# Editing a nanobody against a Candida glabrata protein

The target was a protein, or one domain of it, encoded on chromosome M of Candida glabrata (Nakaseomyces) strain CBS138: MLSSKLQELLPGSVGVMTFDSNNNLVLADGVAKDKVNDIPELSEVQCNAEGVAVLENGDYIVHVCKKDGNTLVVYTGK

The starting nanobody, numbered sequentially rather than by an antibody scheme, was: QVQLQESGGGLVQAGGSLRLSCAASGITVSRVASAWYRQTPGKQRERIAIIFSKGFKAYVDSVKGRFTISRDDAKNTMYLQMNSLIPEDTAVYYCNLIERGDSGNREFWGRGTQVTVSS

This is the structural model for those sequences.
Amino acid sequence: MLSSKLQELLPGSVGVMTFDSNNNLVLADGVAKDKVNDIPELSEVQCNAEGVAVLENGDYIVHVCKKDGNTLVVYTGK
Amino acid sequence: QVQLQESGGGLVQAGGSLRLSCAASGITVSRVASAWYRQTPGKQRERIAIIFSKGFKAYVDSVKGRFTISRDDAKNTMYLQMNSLIPEDTAVYYCNLIERGDSGNREFWGRGTQVTVSS
Repeated sequence: MLSSKLQELLPGSVGVMTFDSNNNLVLADGVAKDKVNDIPELSEVQCNAEGVAVLENGDYIVHVCKKDGNTLVVYTGK
Repeated sequence: QVQLQESGGGLVQAGGSLRLSCAASGITVSRVASAWYRQTPGKQRERIAIIFSKGFKAYVDSVKGRFTISRDDAKNTMYLQMNSLIPEDTAVYYCNLIERGDSGNREFWGRGTQVTVSS
């Protein structure tokens, strides 16, 4: 049920996932369902002072936001 | 034994291009995180581009749109394509590989290659 609401909050995204400070998956939706194995690398991404990083991967722009020990990852098209 | 060999540095006029190469032996580039750093005298070494084993790429703002990190798995080589060079890009450029292990990460560094951009 949360996936539909997250898609409404993140229009234009094609995938989203969140994981905690121990790399446990909390939520995955869209293309992110097939990318859970990326969590160890995404956990090591260095974010700016605001807790944000922007990466490229294949056909996607990958937005990483870290806050309060949780990581939000949003996939958009290039 | 891991060895990294940088090449492609040199003198170039502003607006020009260079391609840096980091050829690796003793370590598989596609299985590690690989980065380019640069350093000017009197400043700390700055990571400007990184490519992760799963292909994620990130850049600092000062090089976004001008520099492209890539790798060729068949040649076990990482590259930095540097376009639209400006004098502020003048630095020693180092390749860096990070191998993840159970006991912690191991870092490997090249000797560095000088890039000088003249106006």

All structures and binding effects described here were predicted by computation, not measured.

## Variant 1: A58->L/Y59->F/R100->Q

If A58->L/Y59->F/R100->Q went ahead, the starting design was predicted to remain by far the better binder, so it stayed as the working design. Binder A58 had rested on target L55, Y59 had grazed target E56, and R100 had formed a salt bridge with target E44. The variant could not be placed reliably on the target, so its own contacts were unknown.

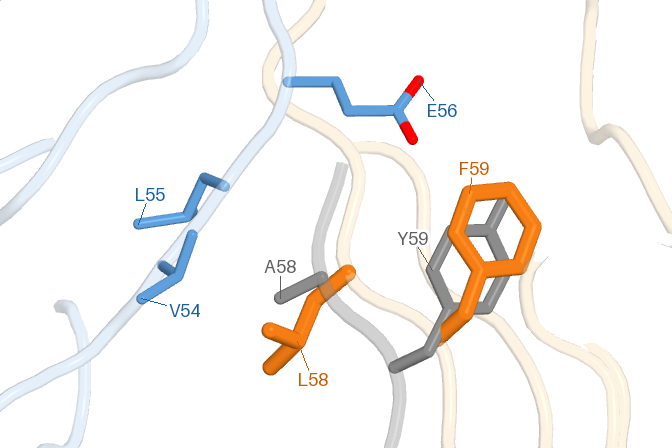
A58->L/Y59->F beside target V54, L55 and E56, with old side chains gray, new ones orange and target residues blue. Here and below, any dashes link polar atoms that lie close in one sampled model; only those that persist from model to model count as bonds in the text.

## Variant 2: K54->Y/F56->Y/K57->E

K54->Y/F56->Y/K57->E made for a much worse predicted binder, with no dependable pose. Binder K54 had lain against target D38 and E41, F56 against target D38, L42, L55, N57 and V62, and K57 had paired backbones with target E56. Removing lysines and adding a glutamate may have suited this acidic surface poorly.

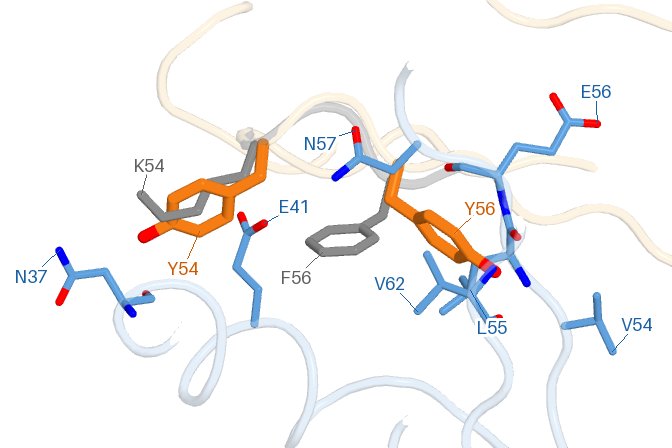
K54->Y/F56->Y overlaid on the earlier pose, near target E41, L55, N57 and V62.

## Variant 3: S53->P/K54->H

S53->P/K54->H was expected to strengthen the complex, and the variant became the working design. Proline gave up the serine's hydrogen bonds to target E41. Binder H54 kept its backbone bond to that glutamate, added another to target N57 and hydrogen-bonded to target D38. Nearby, binder F52, F56 and Y59 gained packing against target L55, E41 and E56, respectively. Proline restricts the backbone and may have steadied this CDR2 loop.

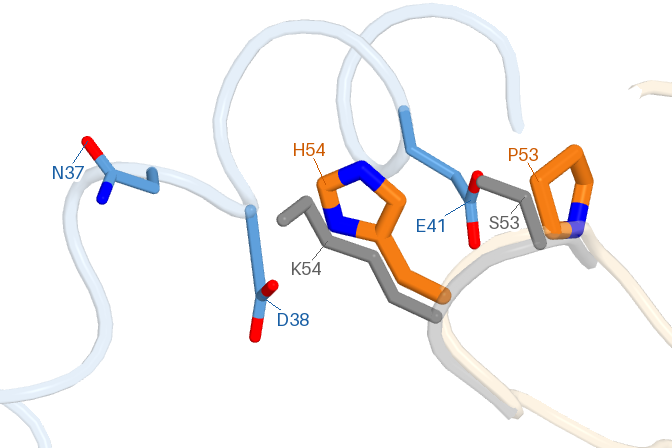
S53->P/K54->H beside target N37, D38 and E41.

## Variant 4: F52->L/F56->L

Relative to the working design, F52->L/F56->L made the modelled interaction much weaker. Binder F52 had covered target E41 and L55, while F56 had reached the hydrophobic patch of target L42, L55 and V62. No reliable pose emerged. Leucine is also hydrophobic, so the loss suggested that ring size or shape mattered at one or both positions.

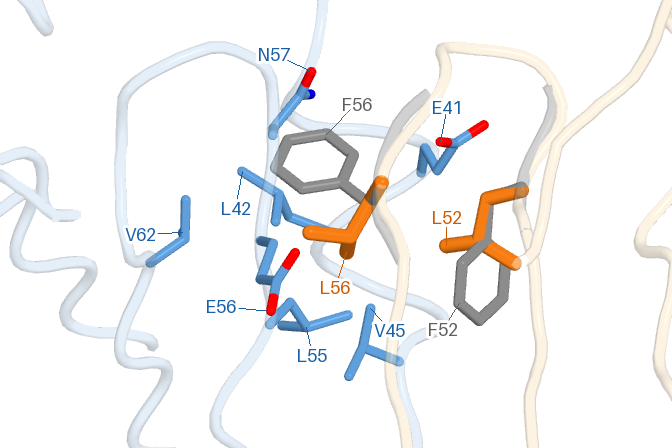
F52->L/F56->L overlaid on the earlier pose, near target E41, L42, L55 and V62.

## Variant 5: H54->L/F56->W

With H54->L/F56->W, predicted binding went down. Leucine lost the histidine's hydrogen bond to target D38 and its backbone bond to target N57. Tryptophan kept the hydrophobic patch, bonded to target D38 itself and reached target E56 and Y75. Wider contact did not make a better design, perhaps because the polar contacts of binder position 54 were worth more.

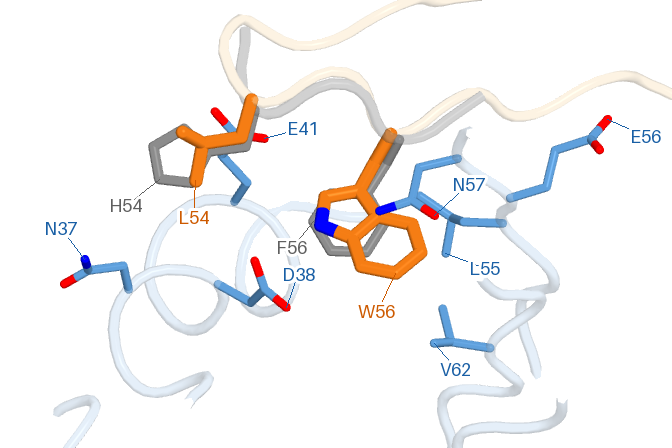
H54->L/F56->W beside target D38, E41, L55 and N57.

## Variant 6: P53->A/Y59->H/R100->Y

P53->A/Y59->H/R100->Y seemed, in the model, to strongly disfavor complex formation and left the pose unresolved. Binder P53 had only brushed target E41, whereas Y59 had leaned on target E56 and R100 had paired with target E44. Losing either the proline's rigidity or the arginine's charge could have contributed.

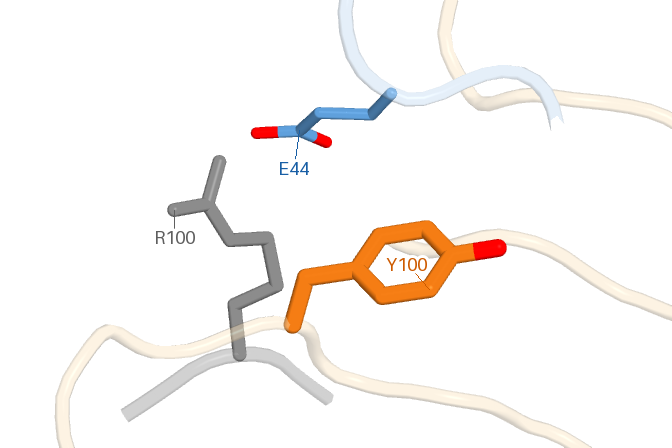
R100->Y overlaid on the earlier pose, near target E44.

## Variant 7: F56->L/Y59->L/R100->E

If F56->L/Y59->L/R100->E went ahead, the working design was expected to be much the better binder. The edits removed rings from the hydrophobic patch and from target E56, and put a negative charge where arginine had met target E44. Repulsion was plausible, but there was no trustworthy pose in which to check it.

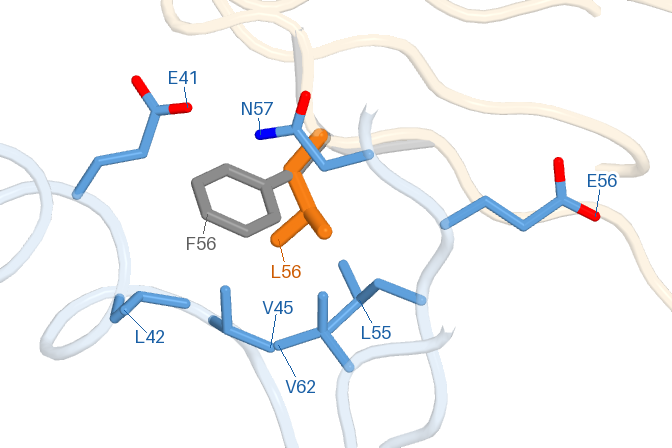
F56->L overlaid on the earlier pose, near target L42, L55 and V62.

## Variant 8: P53->H/G55->R/Y59->K

P53->H/G55->R/Y59->K made for a far worse computed binder, whose placement was uncertain. Binder P53 and G55 had touched the target only lightly, and Y59 had lain against target E56. Adding positive charge near an acidic surface was not enough. Proline and glycine often shape turns, so replacing them may have distorted the loop.

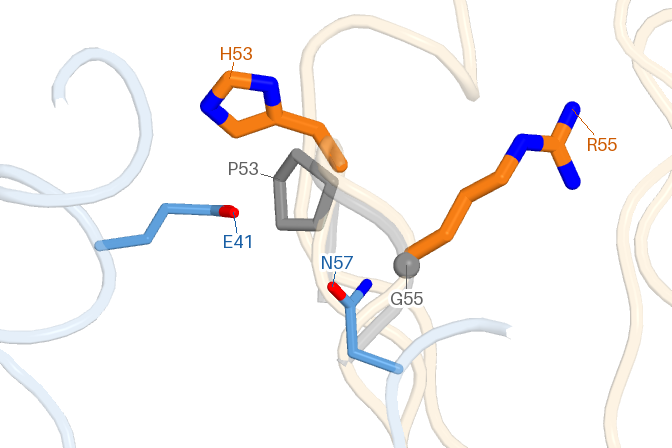
P53->H/G55->R beside target E41 and N57.

## Variant 9: F52->V/F56->L

F52->V/F56->L was expected to weaken the complex greatly, and no convincing pose was found. Both binder rings had contacted target E41 and L55. As in variant 4, smaller aliphatic side chains probably could not cover the same surface.

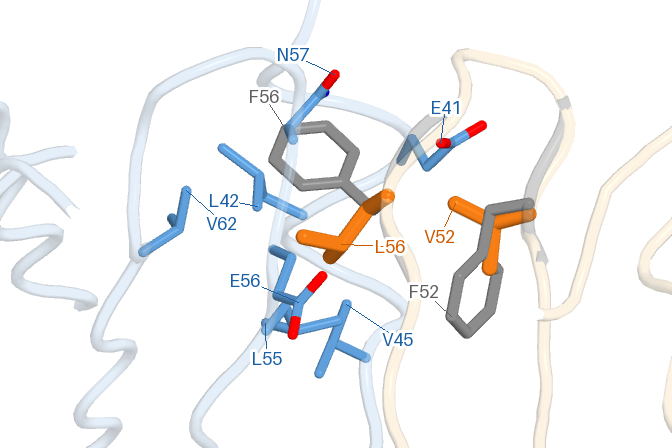
F52->V/F56->L overlaid on the earlier pose, near target E41, L42, L55 and V62.

## Variant 10: P53->I/R100->L

Relative to the working design, P53->I/R100->L made the predicted interaction far weaker, with no settled pose. Isoleucine removed the proline's backbone constraint beside target E41, and leucine could not replace the salt bridge to target E44. Variant 6 had also changed both positions, so their effects remained entangled.

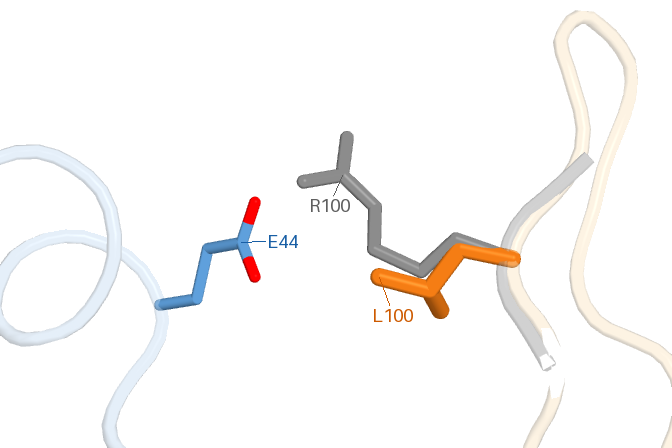
R100->L overlaid on the earlier pose, near target E44.

## Variant 11: Y59->R/R100->Y

With Y59->R/R100->Y, computed binding fell sharply. The tyrosine on target E56 and the arginine at target E44 effectively traded places, and the variant could not be positioned with confidence. Net charge was unchanged, suggesting that the location of the ring and the charge mattered.

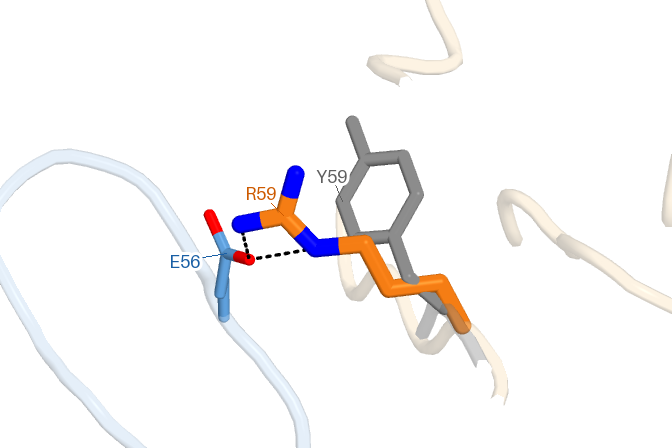
Y59->R beside target E56.

## Variant 12: F52->Y/G55->D

F52->Y/G55->D seemed to favor complex formation in the prediction, and both edits were carried forward. Binder Y52 kept target L55, shifted its other packing from target E41 to V45 and hydrogen-bonded to the backbone of target Q46. Binder D55 made a backbone hydrogen bond to target N57, and P53 settled against target E41. Tyrosine plausibly helped by adding a hydroxyl while retaining the ring, although neither edit was tried alone.

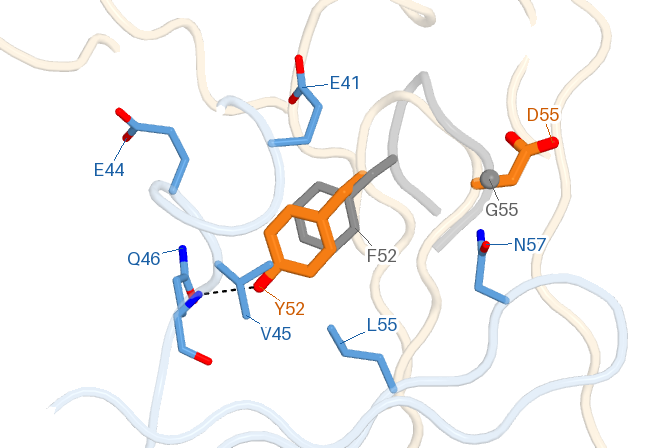
F52->Y/G55->D beside target V45, Q46, L55 and N57.

## Variant 13: F56->M/Y59->Q/I98->V

If F56->M/Y59->Q/I98->V went ahead, the working design was predicted to bind far better than the variant. Methionine touched target E41, L42 and N57 but lost D38, L55 and V62. Binder Q59 only skimmed target E56, V98 lost a faint contact with target Q46, and Y52 lost its bond to that residue's backbone. Incomplete coverage of the hydrophobic patch was one likely cost.

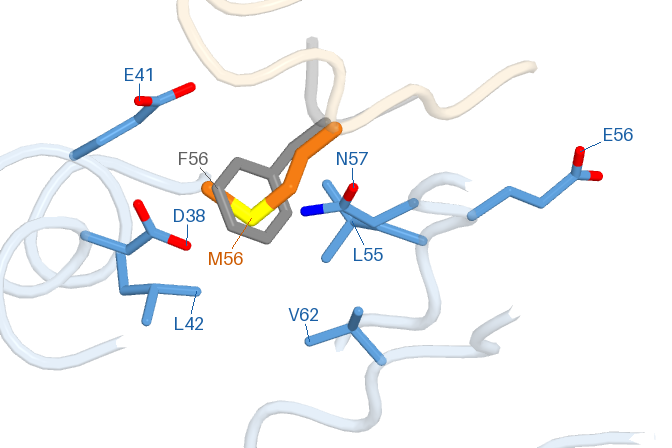
F56->M beside target L42, L55, N57 and V62.

## Variant 14: K57->I/I98->S

K57->I/I98->S made for a much worse predicted binder. Binder I57 preserved the backbone pairing with target E56, S98 lost a marginal contact with target Q46, and F56 slipped off target L55. These modest contact changes did not readily explain so large a drop.

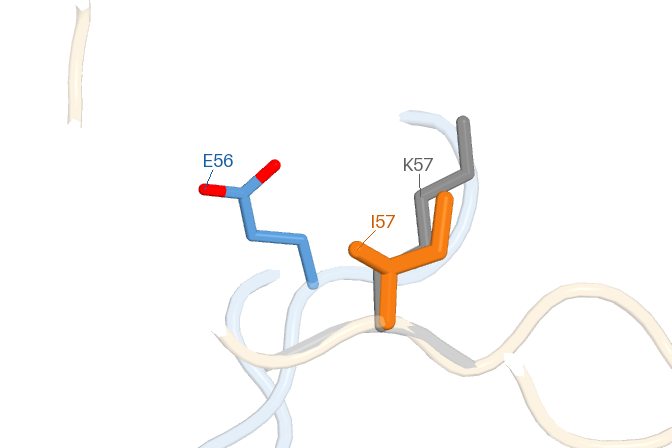
K57->I beside target E56.

## Variant 15: Y52->W/F56->G

Y52->W/F56->G was expected to weaken the complex severely and gave no credible pose. Glycine left no side chain to cover target L42, L55 and V62, while tryptophan lacked the hydroxyl that had probably bonded to target Q46. Either could have been costly.

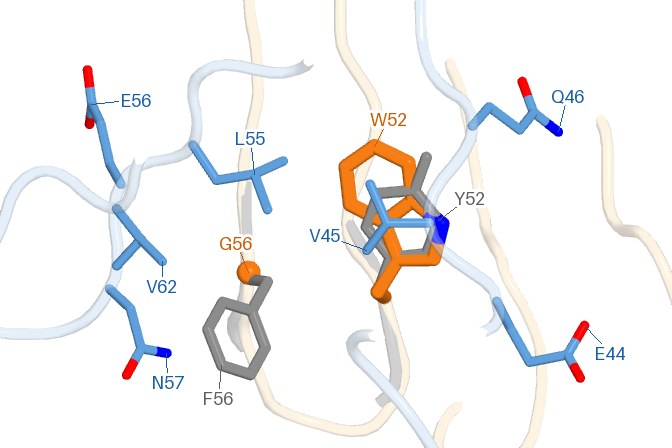
Y52->W/F56->G overlaid on the earlier pose, near target V45, Q46, L55 and V62.

## Variant 16: H54->K/R100->K/G101->L

Relative to the working design, H54->K/R100->K/G101->L made the modelled interaction stronger, and all three edits were kept. The restored binder K54 formed a salt bridge with target D38, which it had lacked in the starting design, and made backbone bonds to target E41 and N57. Binder K100 stayed against target E44 without the arginine's salt bridge, and L101 made no lasting contact. The new charge pair may have driven the gain, with the remodelled loop now presenting lysine differently.

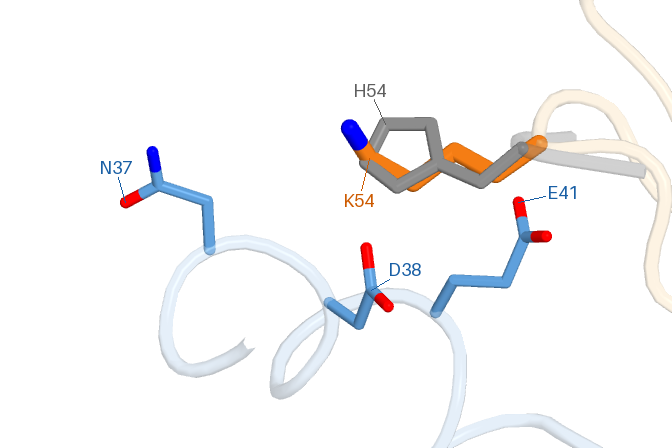
H54->K beside target N37, D38 and E41.

## Variant 17: Y52->K/D55->Y

With Y52->K/D55->Y, predicted binding dropped steeply. Lysine merely brushed target E41, E44 and V45, losing the tyrosine's packing and its bond to target Q46. Binder framework residue R47 also lost a hydrogen bond to that glutamine. Binder Y55 retained the backbone bond to target N57, making the lysine the likelier cause.

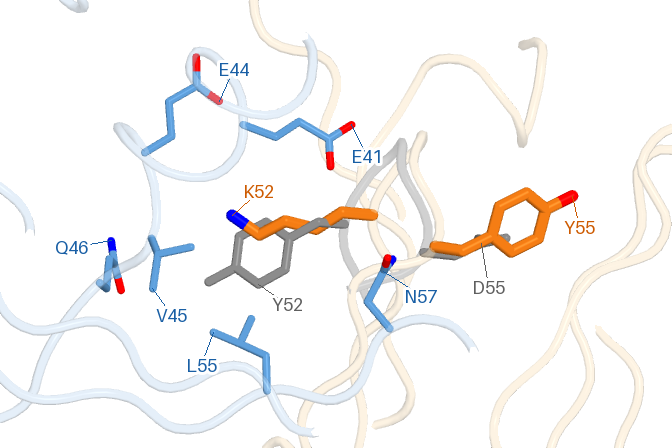
Y52->K/D55->Y beside target E41, V45, Q46 and N57.

## Variant 18: Y52->R/A58->N

Y52->R/A58->N seemed to strongly disfavor the computed complex. Arginine only grazed target E41, and the binder's hydrogen bonds to target Q46 disappeared again. Binder N58 exchanged packing on target L55 for a bond to the backbone of target V54, while K54 left target E41 and bonded to the backbone of target N37. The new bonds apparently could not make up for the lost contacts.

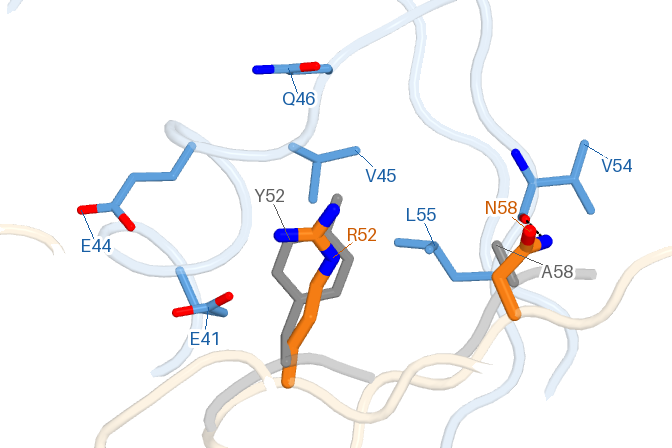
Y52->R/A58->N beside target E41, Q46, V54 and L55.

## Variant 19: F56->L/A58->H

If F56->L/A58->H went ahead, the working design was expected to remain the far better binder. Leucine retained only target L42 and N57. Histidine still lay on target L55, but the unedited binder Y52 lost target E41, L55 and its bond to Q46. This suggested that the fit of binder Y52 depended on its neighbors.

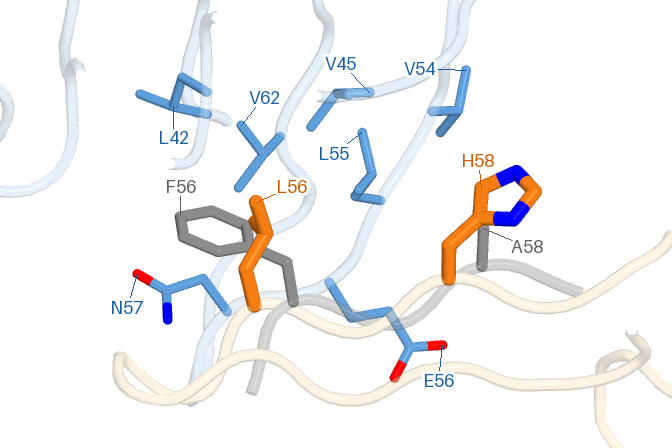
F56->L/A58->H beside target L42, L55, N57 and V62.

## The final design

Variant 16 was the best overall and was predicted to bind far better than the start. It carried F52->Y/S53->P/G55->D/R100->K/G101->L, with position 54 returned to lysine.

Its sequence was: QVQLQESGGGLVQAGGSLRLSCAASGITVSRVASAWYRQTPGKQRERIAIIYPKDFKAYVDSVKGRFTISRDDAKNTMYLQMNSLIPEDTAVYYCNLIEKLDSGNREFWGRGTQVTVSS

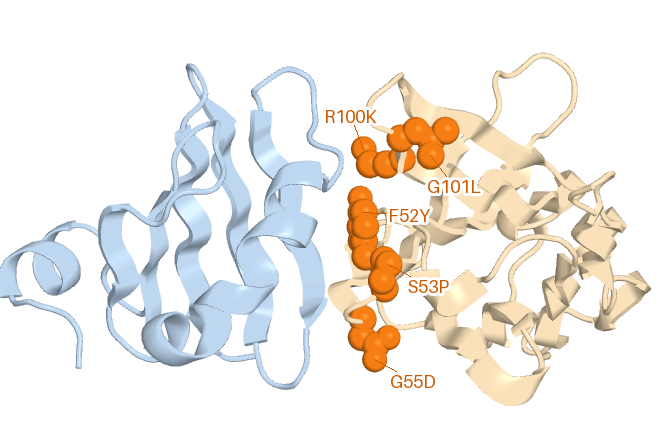
The whole final complex, with the target pale blue, the binder pale orange and side chains that differ from the start as orange spheres.

## What this target wants from a binder

The predictions favored an interface carried by CDR2, although no edit was tried alone and each preference is an inference. At its center, binder F56 covered target L42, L55 and V62, and Y52 combined packing on target V45 and L55 with a bond to the backbone of target Q46. Around them, the favored binder had proline at 53, lysine at 54 to pair with target D38, and backbone bonds from D55 and K57 to target N57 and E56, respectively. A small A58 rested on target L55, an aromatic Y59 on target E56, and a positive side chain at 100 beside target E44.

The predictions argued against replacing binder F56 or Y59, putting aliphatic or positive side chains at 52, or removing the positive charge at 57 or 100. Despite the target's acidic surface, they favored well-placed charges around intact aromatic packing over simply adding positive charge.